# Tuning a nanobody against a Sphingomonas DsrE family protein

The target is a DsrE family protein from Sphingomonas.

Target sequence: MPMRGLTIVVADVSSERFRTALSLASATAALGARARIFLQGESVSILREPIVGWEDDACANAGLPTLRAQYRDARDLGVRFILCQSGLHLTGAEPRDYDPATEFAGMVSVLTDLGDDRLLVV

Starting nanobody, numbered sequentially rather than by an antibody scheme: QVQLVESGGGLVQAGGSLRLSCAASGSISSDNVMGWYRQAPGKQRELVAAINDGGLTYYADSVKGRFTLSRDNAKNTVYLQMNSLKPEDTAVYYCNVEDYGQYWGQGTQVTVSS

Folding the sequences together gives this model.
Amino acid sequence: MPMRGLTIVVADVSSERFRTALSLASATAALGARARIFLQGESVSILREPIVGWEDDACANAGLPTLRAQYRDARDLGVRFILCQSGLHLTGAEPRDYDPATEFAGMVSVLTDLGDDRLLVV
Amino acid sequence: QVQLVESGGGLVQAGGSLRLSCAASGSISSDNVMGWYRQAPGKQRELVAAINDGGLTYYADSVKGRFTLSRDNAKNTVYLQMNSLKPEDTAVYYCNVEDYGQYWGQGTQVTVSS
């Protein structure tokens, strides 16, 4: 039986929690299952380009990837990133502020396509 | 592998302006982020402004409307125009390039007197 996919809803603007979401999604993709990250509300600003994490200096000093590098690795593994359209409106962002690979949808659309994915909120 | 040369720091009175520049040389990809961090005595280094190769920018809330970051891709050089400077802007300013790793300049002192 194929491994169940993972859909993660990001509810917090914390880049530290978002790195956890990236780790879970990347591991799921590496194991051959689909992984989706849905950024809700103000959390859409985490991926607004240029992507920067407040802890990037500490991570680099420890030999760990920056937020931007970790995001790019997850994307390259096939992790899908879906931005809440109301979140863009809330933050004054536009689709052009994001990596062209990102998708835009609402929660209803995400849940309609959930299938048998595990659903996690971070 | 990447060298960053900063210039433009100094002493200025509150309300004044300074322009910092940073030229990057060496092996960097065209898909990078350049910017400026600052560190005041006794404080953690904080991101001030960043710009990607497409010209999209980020500014810390404390500098929005006063600082402008621009980039000359042909010269791999960024410029930070700092207007309406405040004593709270006093710090060592470090140029940064993020390209699969982080590269740092040596820092340039900015001192804003009241």
């Amino acid at each position: 039986m194929p491994m169940r996919g993972l859909t993660i809803v990001v509810a917090d603007v914390s880049s530290e929690r978002f790195r956890t979401a990236l780790s879970l999604a990347s591991a799921t993709a590496a194991l051959g299952a689909r992984a989706r990250i849905f950024l809700q509300g103000e959390s859409v600003s985490i991926l607004r380009e240029p992507i920067v994490g407040w802890e990037d200096d500490a991570c680099a000093n420890a030999g760990l990837p920056t937020l931007r590098a970790q995001y790019r690795d997850a994307r390259d593994l096939g992790v899908r990133f879906i931005l809440c359209q109301s979140g863009l409106h809330l933050t004054g962002a536009e689709p052009r502020d994001y990596d062209p690979a990102t998708e835009f949808a609402g929660m209803v659309s995400v849940l309609t396509d959930l299938g048998d994915d595990r659903l996690l909120v971070v | 592998q990447v060298q960053l040369v900063e210039s433009g720091g100094g002493l200025v009175q509150a309300g004044g302006s300074l322009r910092l520049s940073c030229a990057a040389s060496g092996s960097i990809s065209s898909d990078n982020v350049m910017g400026w961090y600052r560190q005041a005595p006794g404080k953690q280094r904080e991101l001030v402004a960043a710009i990607n190769d497409g010209g999209l920018t980020y500014y810390a809330d404390s500098v929005k409307g006063r600082f402008t970051l621009s980039r000359d891709n042909a010269k791999n050089t960024v410029y930070l125009q700092m207007n309406s400077l405040k004593p709270e802007d006093t710090a060592v300013y470090y140029c940064n390039v993020e390209d699969y790793g982080q590269y740092w300049g040596q820092g340039t002192q900015v001192t804003v007197s009241s």

All structures and binding effects described here are computed predictions, not experimental measurements.

## 1. Y100->K

The starting nanobody is the first template, meaning the best design so far. Its CDR3 residue Y100 rests against target R72. What does lysine do here?

Result: The replacement is predicted to stabilize the complex, and this variant becomes the template. K100 has no lasting contact with the target, so the contacts do not explain the gain.

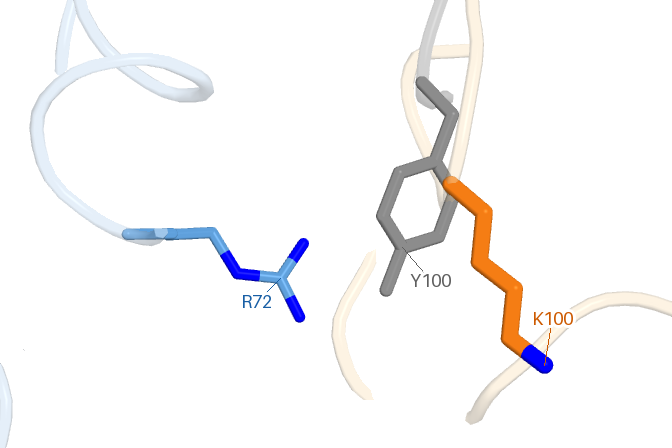
Y100->K beside target R72, with the old side chain gray, the new one orange and the target blue. These views use one predicted model apiece and draw its polar contacts as dashes; the description keeps to bonds found in a majority of the models.

## 2. D99->Y

Binder D99, in CDR3, only grazes target R68 and R72. How does a bulky tyrosine fare in its place?

Result: It is expected to hurt badly, and the template keeps D99. No reliable binding pose emerges. The aspartate may matter by complementing the arginines' charge at a distance, or by shaping its own loop.

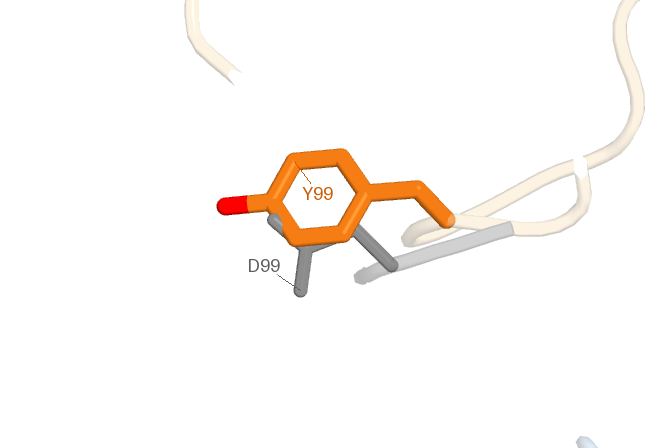
D99->Y, with no target residue near enough to be drawn.

## 3. D99->N

Asparagine is about the size of aspartate but neutral. What happens when it replaces binder D99 at the fringe of target R68 and R72?

Result: The complex is predicted to be strongly destabilized, so D99 stays. The variant cannot be placed on the target with confidence. Since a close mimic fares as poorly as tyrosine, the missing negative charge is a likelier cause than size.

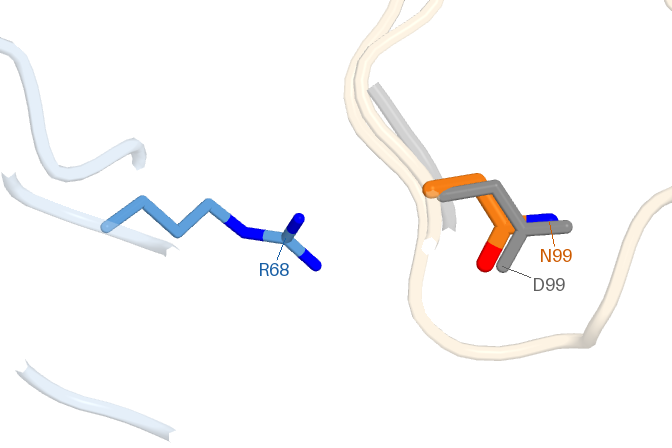
D99->N overlaid on the template's pose, with target R68.

## 4. V33->P

In CDR1, V33 nestles against target P50 and R68. What follows from putting proline there?

Result: Proline is predicted to be very harmful, and valine is retained. The binding geometry becomes uncertain. Although also small and nonpolar, proline restricts the backbone and lacks an amide hydrogen, which may distort this end of the loop.

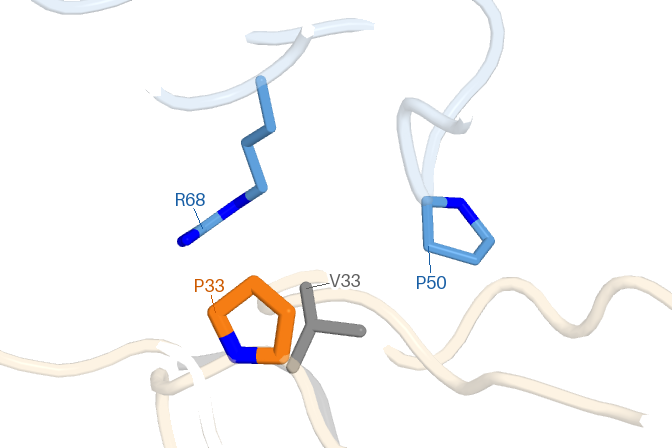
V33->P overlaid on the template's pose, with target P50 and R68.

## 5. E98->S

E98 in CDR3 lies against target T66 and R68, with a hydrogen bond to T66 and a backbone hydrogen bond to R68. How does the smaller serine compare?

Result: This replacement is expected to hurt greatly and is dropped. No dependable pose is found. Serine can form hydrogen bonds, but it probably lacks the reach, and it offers no negative charge near the arginine.

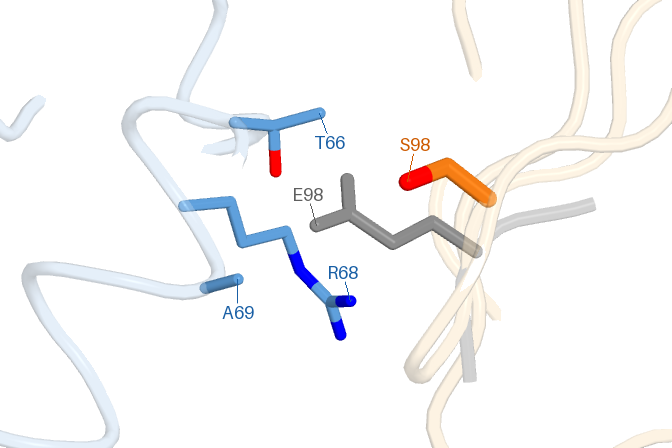
E98->S with target T66, R68 and A69.

## 6. N52->Q

The CDR2 residue N52 forms a hydrogen bond with target E49. What is the effect of glutamine, which carries the same amide on a longer arm?

Result: A large destabilization is predicted, and N52 remains. The variant has no convincing placement on the target. The added methylene may push the amide beyond the position that suits E49.

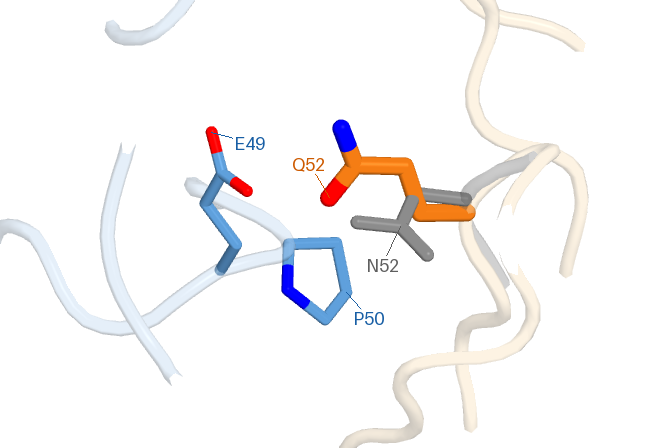
N52->Q with target E49 and P50.

## 7. D31->S

D31 in CDR1 forms salt bridges with target R68 and R72, plus a backbone hydrogen bond to R68. What does a change to serine bring?

Result: Serine is predicted to be highly harmful, leaving the template unchanged. How this variant would sit is unclear. A neutral hydroxyl cannot form salt bridges, so the likely cost is the loss of charge pairing with the arginines.

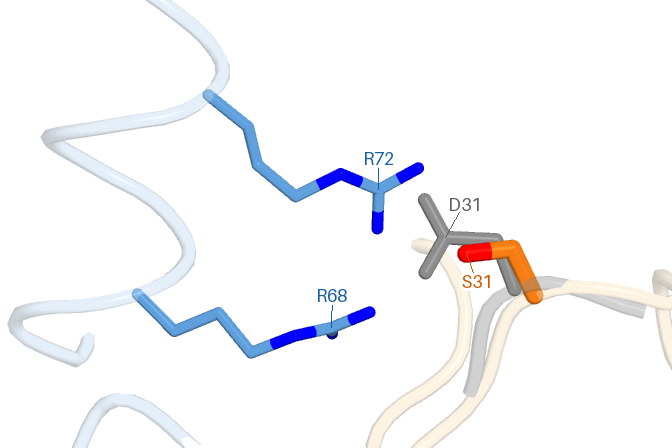
D31->S overlaid on the template's pose, with target R68 and R72.

## 8. E98->L

Binder E98 both presses against and hydrogen-bonds to target T66 and R68. How does nonpolar leucine perform in this CDR3 position?

Result: It is predicted to destabilize the complex severely, so glutamate stays. No trustworthy pose is obtained. Hydrophobic bulk alone seems a poor substitute for a side chain that also accepts hydrogen bonds and carries a charge.

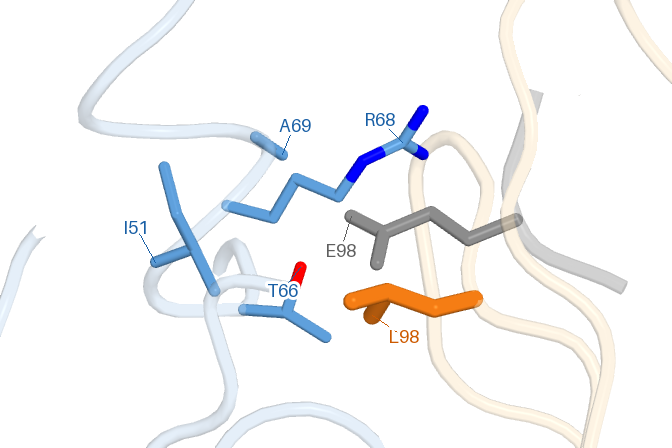
E98->L with target I51, T66, R68 and A69.

## 9. I51->L

Binder I51, in CDR2, just brushes target P50. What happens with its isomer, leucine?

Result: The change is expected to hurt a great deal and is not kept. L51 makes no consistent target contact, the nanobody shifts, and binder N52 loses its hydrogen bond to target E49. Isoleucine may therefore act indirectly, supporting the loop so that its neighbor is well placed.

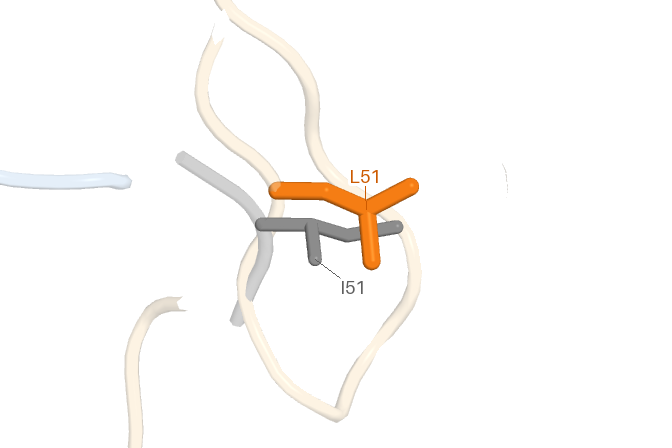
I51->L, with no target residue within drawing range.

## 10. G54->R

G54 in CDR2 has no side chain and no persistent contact with the target. What comes of introducing a long, positively charged arginine?

Result: Arginine is predicted to be helpful, and it joins K100 in the template. R54 forms a salt bridge with target E49 and hydrogen bonds to the backbone of target R96 and Y98. The gain probably comes from its length and its guanidinium group, which can engage a carboxylate and backbone carbonyls together.

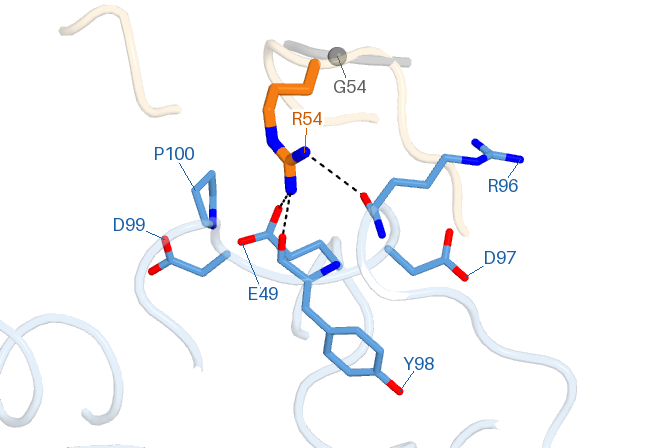
G54->R with target E49, R96, D97, Y98, D99 and P100.

## 11. T57->S

The CDR2 residue T57 makes only glancing contact with target E49 and P50. What does serine, one methyl group smaller, change?

Result: The replacement is predicted to be harmless but no real help, so the template keeps threonine. S57 still skims target P50. The methyl group appears to contribute little.

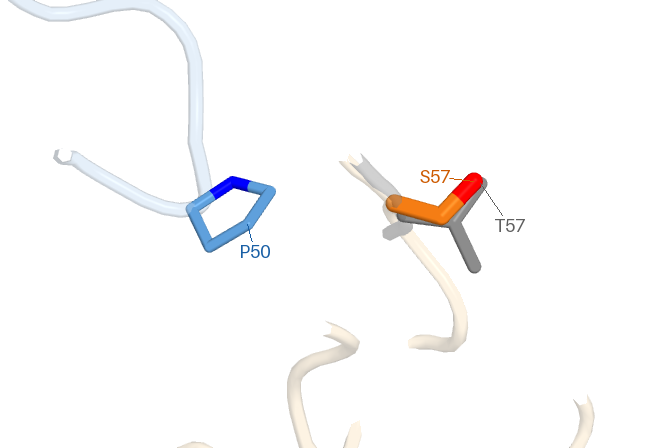
T57->S with target P50.

## 12. L56->R

L56 in CDR2 leans on the acidic target residues E49 and D97. How does arginine fare between them?

Result: It is expected to hurt, and leucine stays. R56 lies against target E49 and R96, forms a salt bridge with D97 and hydrogen-bonds to the R96 backbone, but it also sits near that arginine's positive charge. Binder D31 gains a salt bridge with target R75, while binder R54 loses its bond to the R96 backbone. Repulsion and competition with R54 may outweigh the additions.

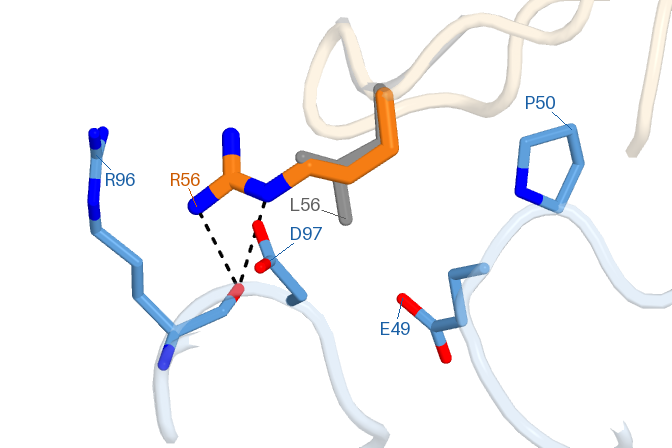
L56->R with target E49, P50, R96 and D97.

## 13. E98->Y

In the current template, CDR3 residue E98 hydrogen-bonds to target T66 and rests against both T66 and R68. What does tyrosine do here?

Result: Severe harm is predicted, and the variant is set aside. Its position on the target cannot be modelled confidently. The rigid, neutral ring probably cannot put its hydroxyl where glutamate puts its carboxylate.

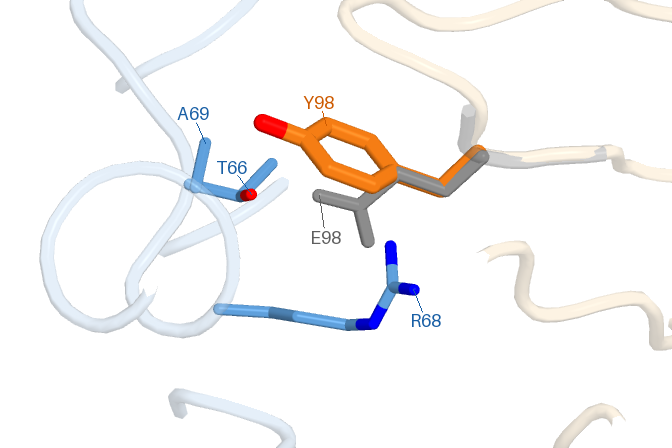
E98->Y overlaid on the template's pose, with target T66, R68 and A69.

## 14. L56->T

Binder L56 is a nonpolar residue touching the charged target residues E49 and D97. What is the effect of the smaller, polar threonine?

Result: Threonine is predicted to destabilize the complex greatly and is not adopted. T56 touches target E49 and P50 but no longer D97. It may be too short, and branched too near the backbone, to fill leucine's space.

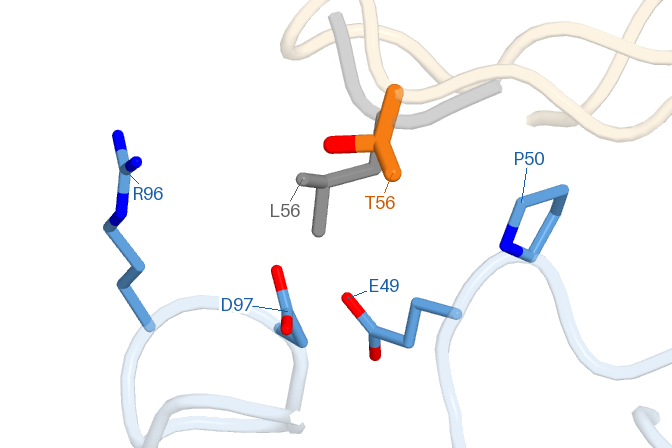
L56->T with target E49, P50, R96 and D97.

## 15. L56->Y

What if binder L56, lying against target E49 and D97, becomes a larger, aromatic tyrosine?

Result: This is expected to hurt substantially, so L56 is retained. Y56 touches target E49 and hydrogen-bonds to the R96 backbone, but gives up D97. Binder D31 gains a salt bridge with target R75, and binder Q44 meets and hydrogen-bonds to target N61. Meanwhile, binder V33 leaves target P50, and binder R45 loses its salt bridge with target D57. These scattered changes suggest that fitting the ring disturbs the wider interface.

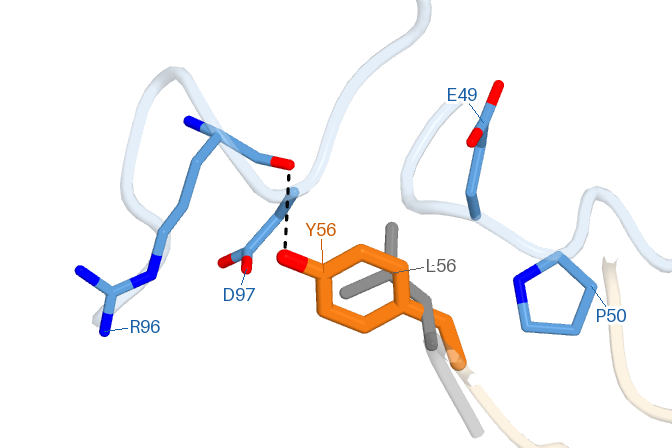
L56->Y with target E49, P50, R96 and D97.

## 16. E98->N

Binder E98 contacts target T66 and R68, hydrogen-bonding to the former. How does asparagine, a shorter, neutral amide, compare?

Result: The replacement is predicted to be harmful, and the template keeps E98. N98 makes a backbone hydrogen bond to target R68 but loses the T66 contacts, and binder D31 loses its salt bridge with R68. Glutamate's reach and charge may help organize this whole patch.

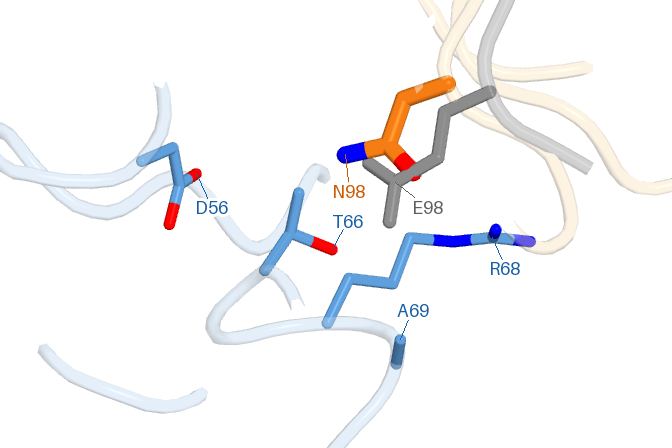
E98->N with target D56, T66, R68 and A69.

## 17. L56->I

Isoleucine matches leucine in size but branches closer to the backbone. What happens when it replaces binder L56 against target E49 and D97?

Result: The complex is predicted to be far less stable, so leucine remains. I56 keeps both contacts and adds target P50. Binder D31 now presses on target R72 and binder E98 gains a salt bridge with target R68, but binder Y58 parts from target V52. The altered branching may disturb nearby packing, though the contacts do not readily explain so large a loss.

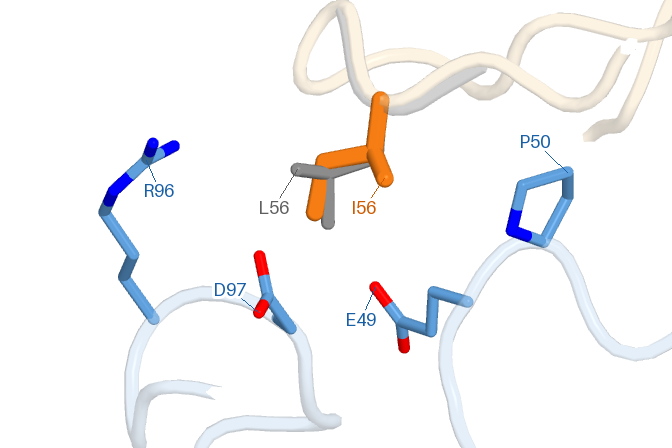
L56->I with target E49, P50, R96 and D97.

## 18. N52->D

In CDR2, N52 is hydrogen-bonded to target E49. What does aspartate, similar in shape but negatively charged, do there?

Result: Aspartate is expected to hurt and is not carried forward. D52 puts its negative charge close to that of target E49, and the hydrogen bond disappears. Trading a hydrogen bond donor for a repelling group is the likely cause.

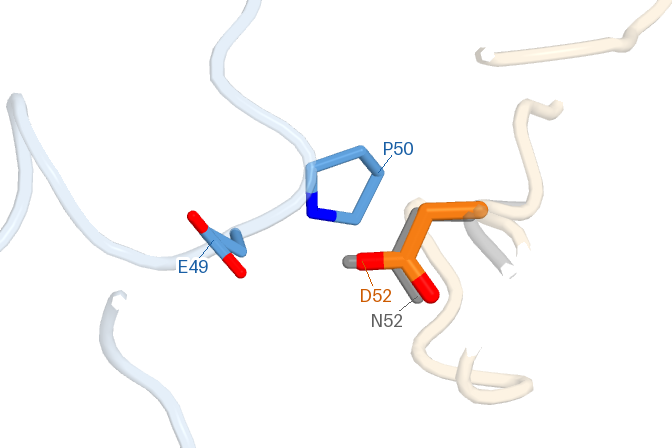
N52->D with target E49 and P50.

## What this target wants from a binder

The best design carries Y100->K and G54->R. It is predicted to form a much more stable complex than the starting nanobody, with moderate confidence in the modelled interface.

Final sequence: QVQLVESGGGLVQAGGSLRLSCAASGSISSDNVMGWYRQAPGKQRELVAAINDRGLTYYADSVKGRFTLSRDNAKNTVYLQMNSLKPEDTAVYYCNVEDKGQYWGQGTQVTVSS

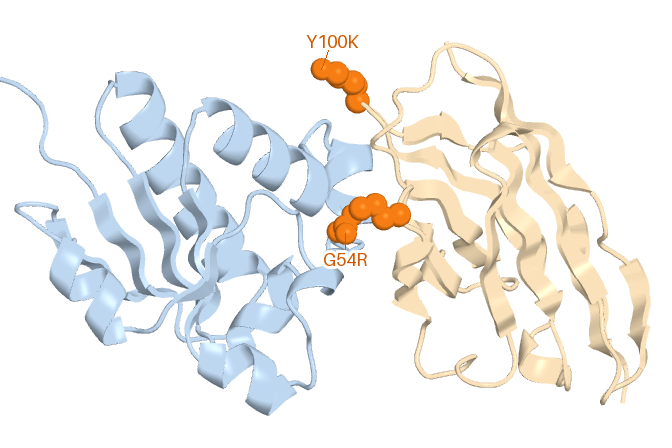
The whole final complex, with the target pale blue, the binder pale orange and the side chains changed by Y100->K and G54->R as orange spheres.

The predictions favor acidic binder residues facing target R68 and R72. Binder D31 pairs with both arginines, while binder E98 lies against R68 and hydrogen-bonds to target T66. Binder D99 is preferred despite having little direct contact. Beside it, lysine is favored over tyrosine at position 100, for reasons the contacts leave open.

Around target E49, the predictions favor hydrogen bond donors of suitable length: asparagine at binder position 52 and arginine at 54, which also reaches the target backbone. Binder position 56 prefers leucine to every alternative tried, even isoleucine, whereas position 57 accepts either threonine or serine.

Binder V33, L47 and Y58 cover the nonpolar target residues P50 and V52. Binder R45 pairs with target D57, and binder Q102 touches target T66. Of these binder positions, only 33 is varied, so the needs of the others rest on modelled contacts alone.

The predictions argue against neutralizing binder positions 31, 98 or 99, placing like charges together, lengthening N52, putting proline at 33, or changing the branching at 51 or 56. They favor keeping the existing fit and adding contacts from an unused position such as 54.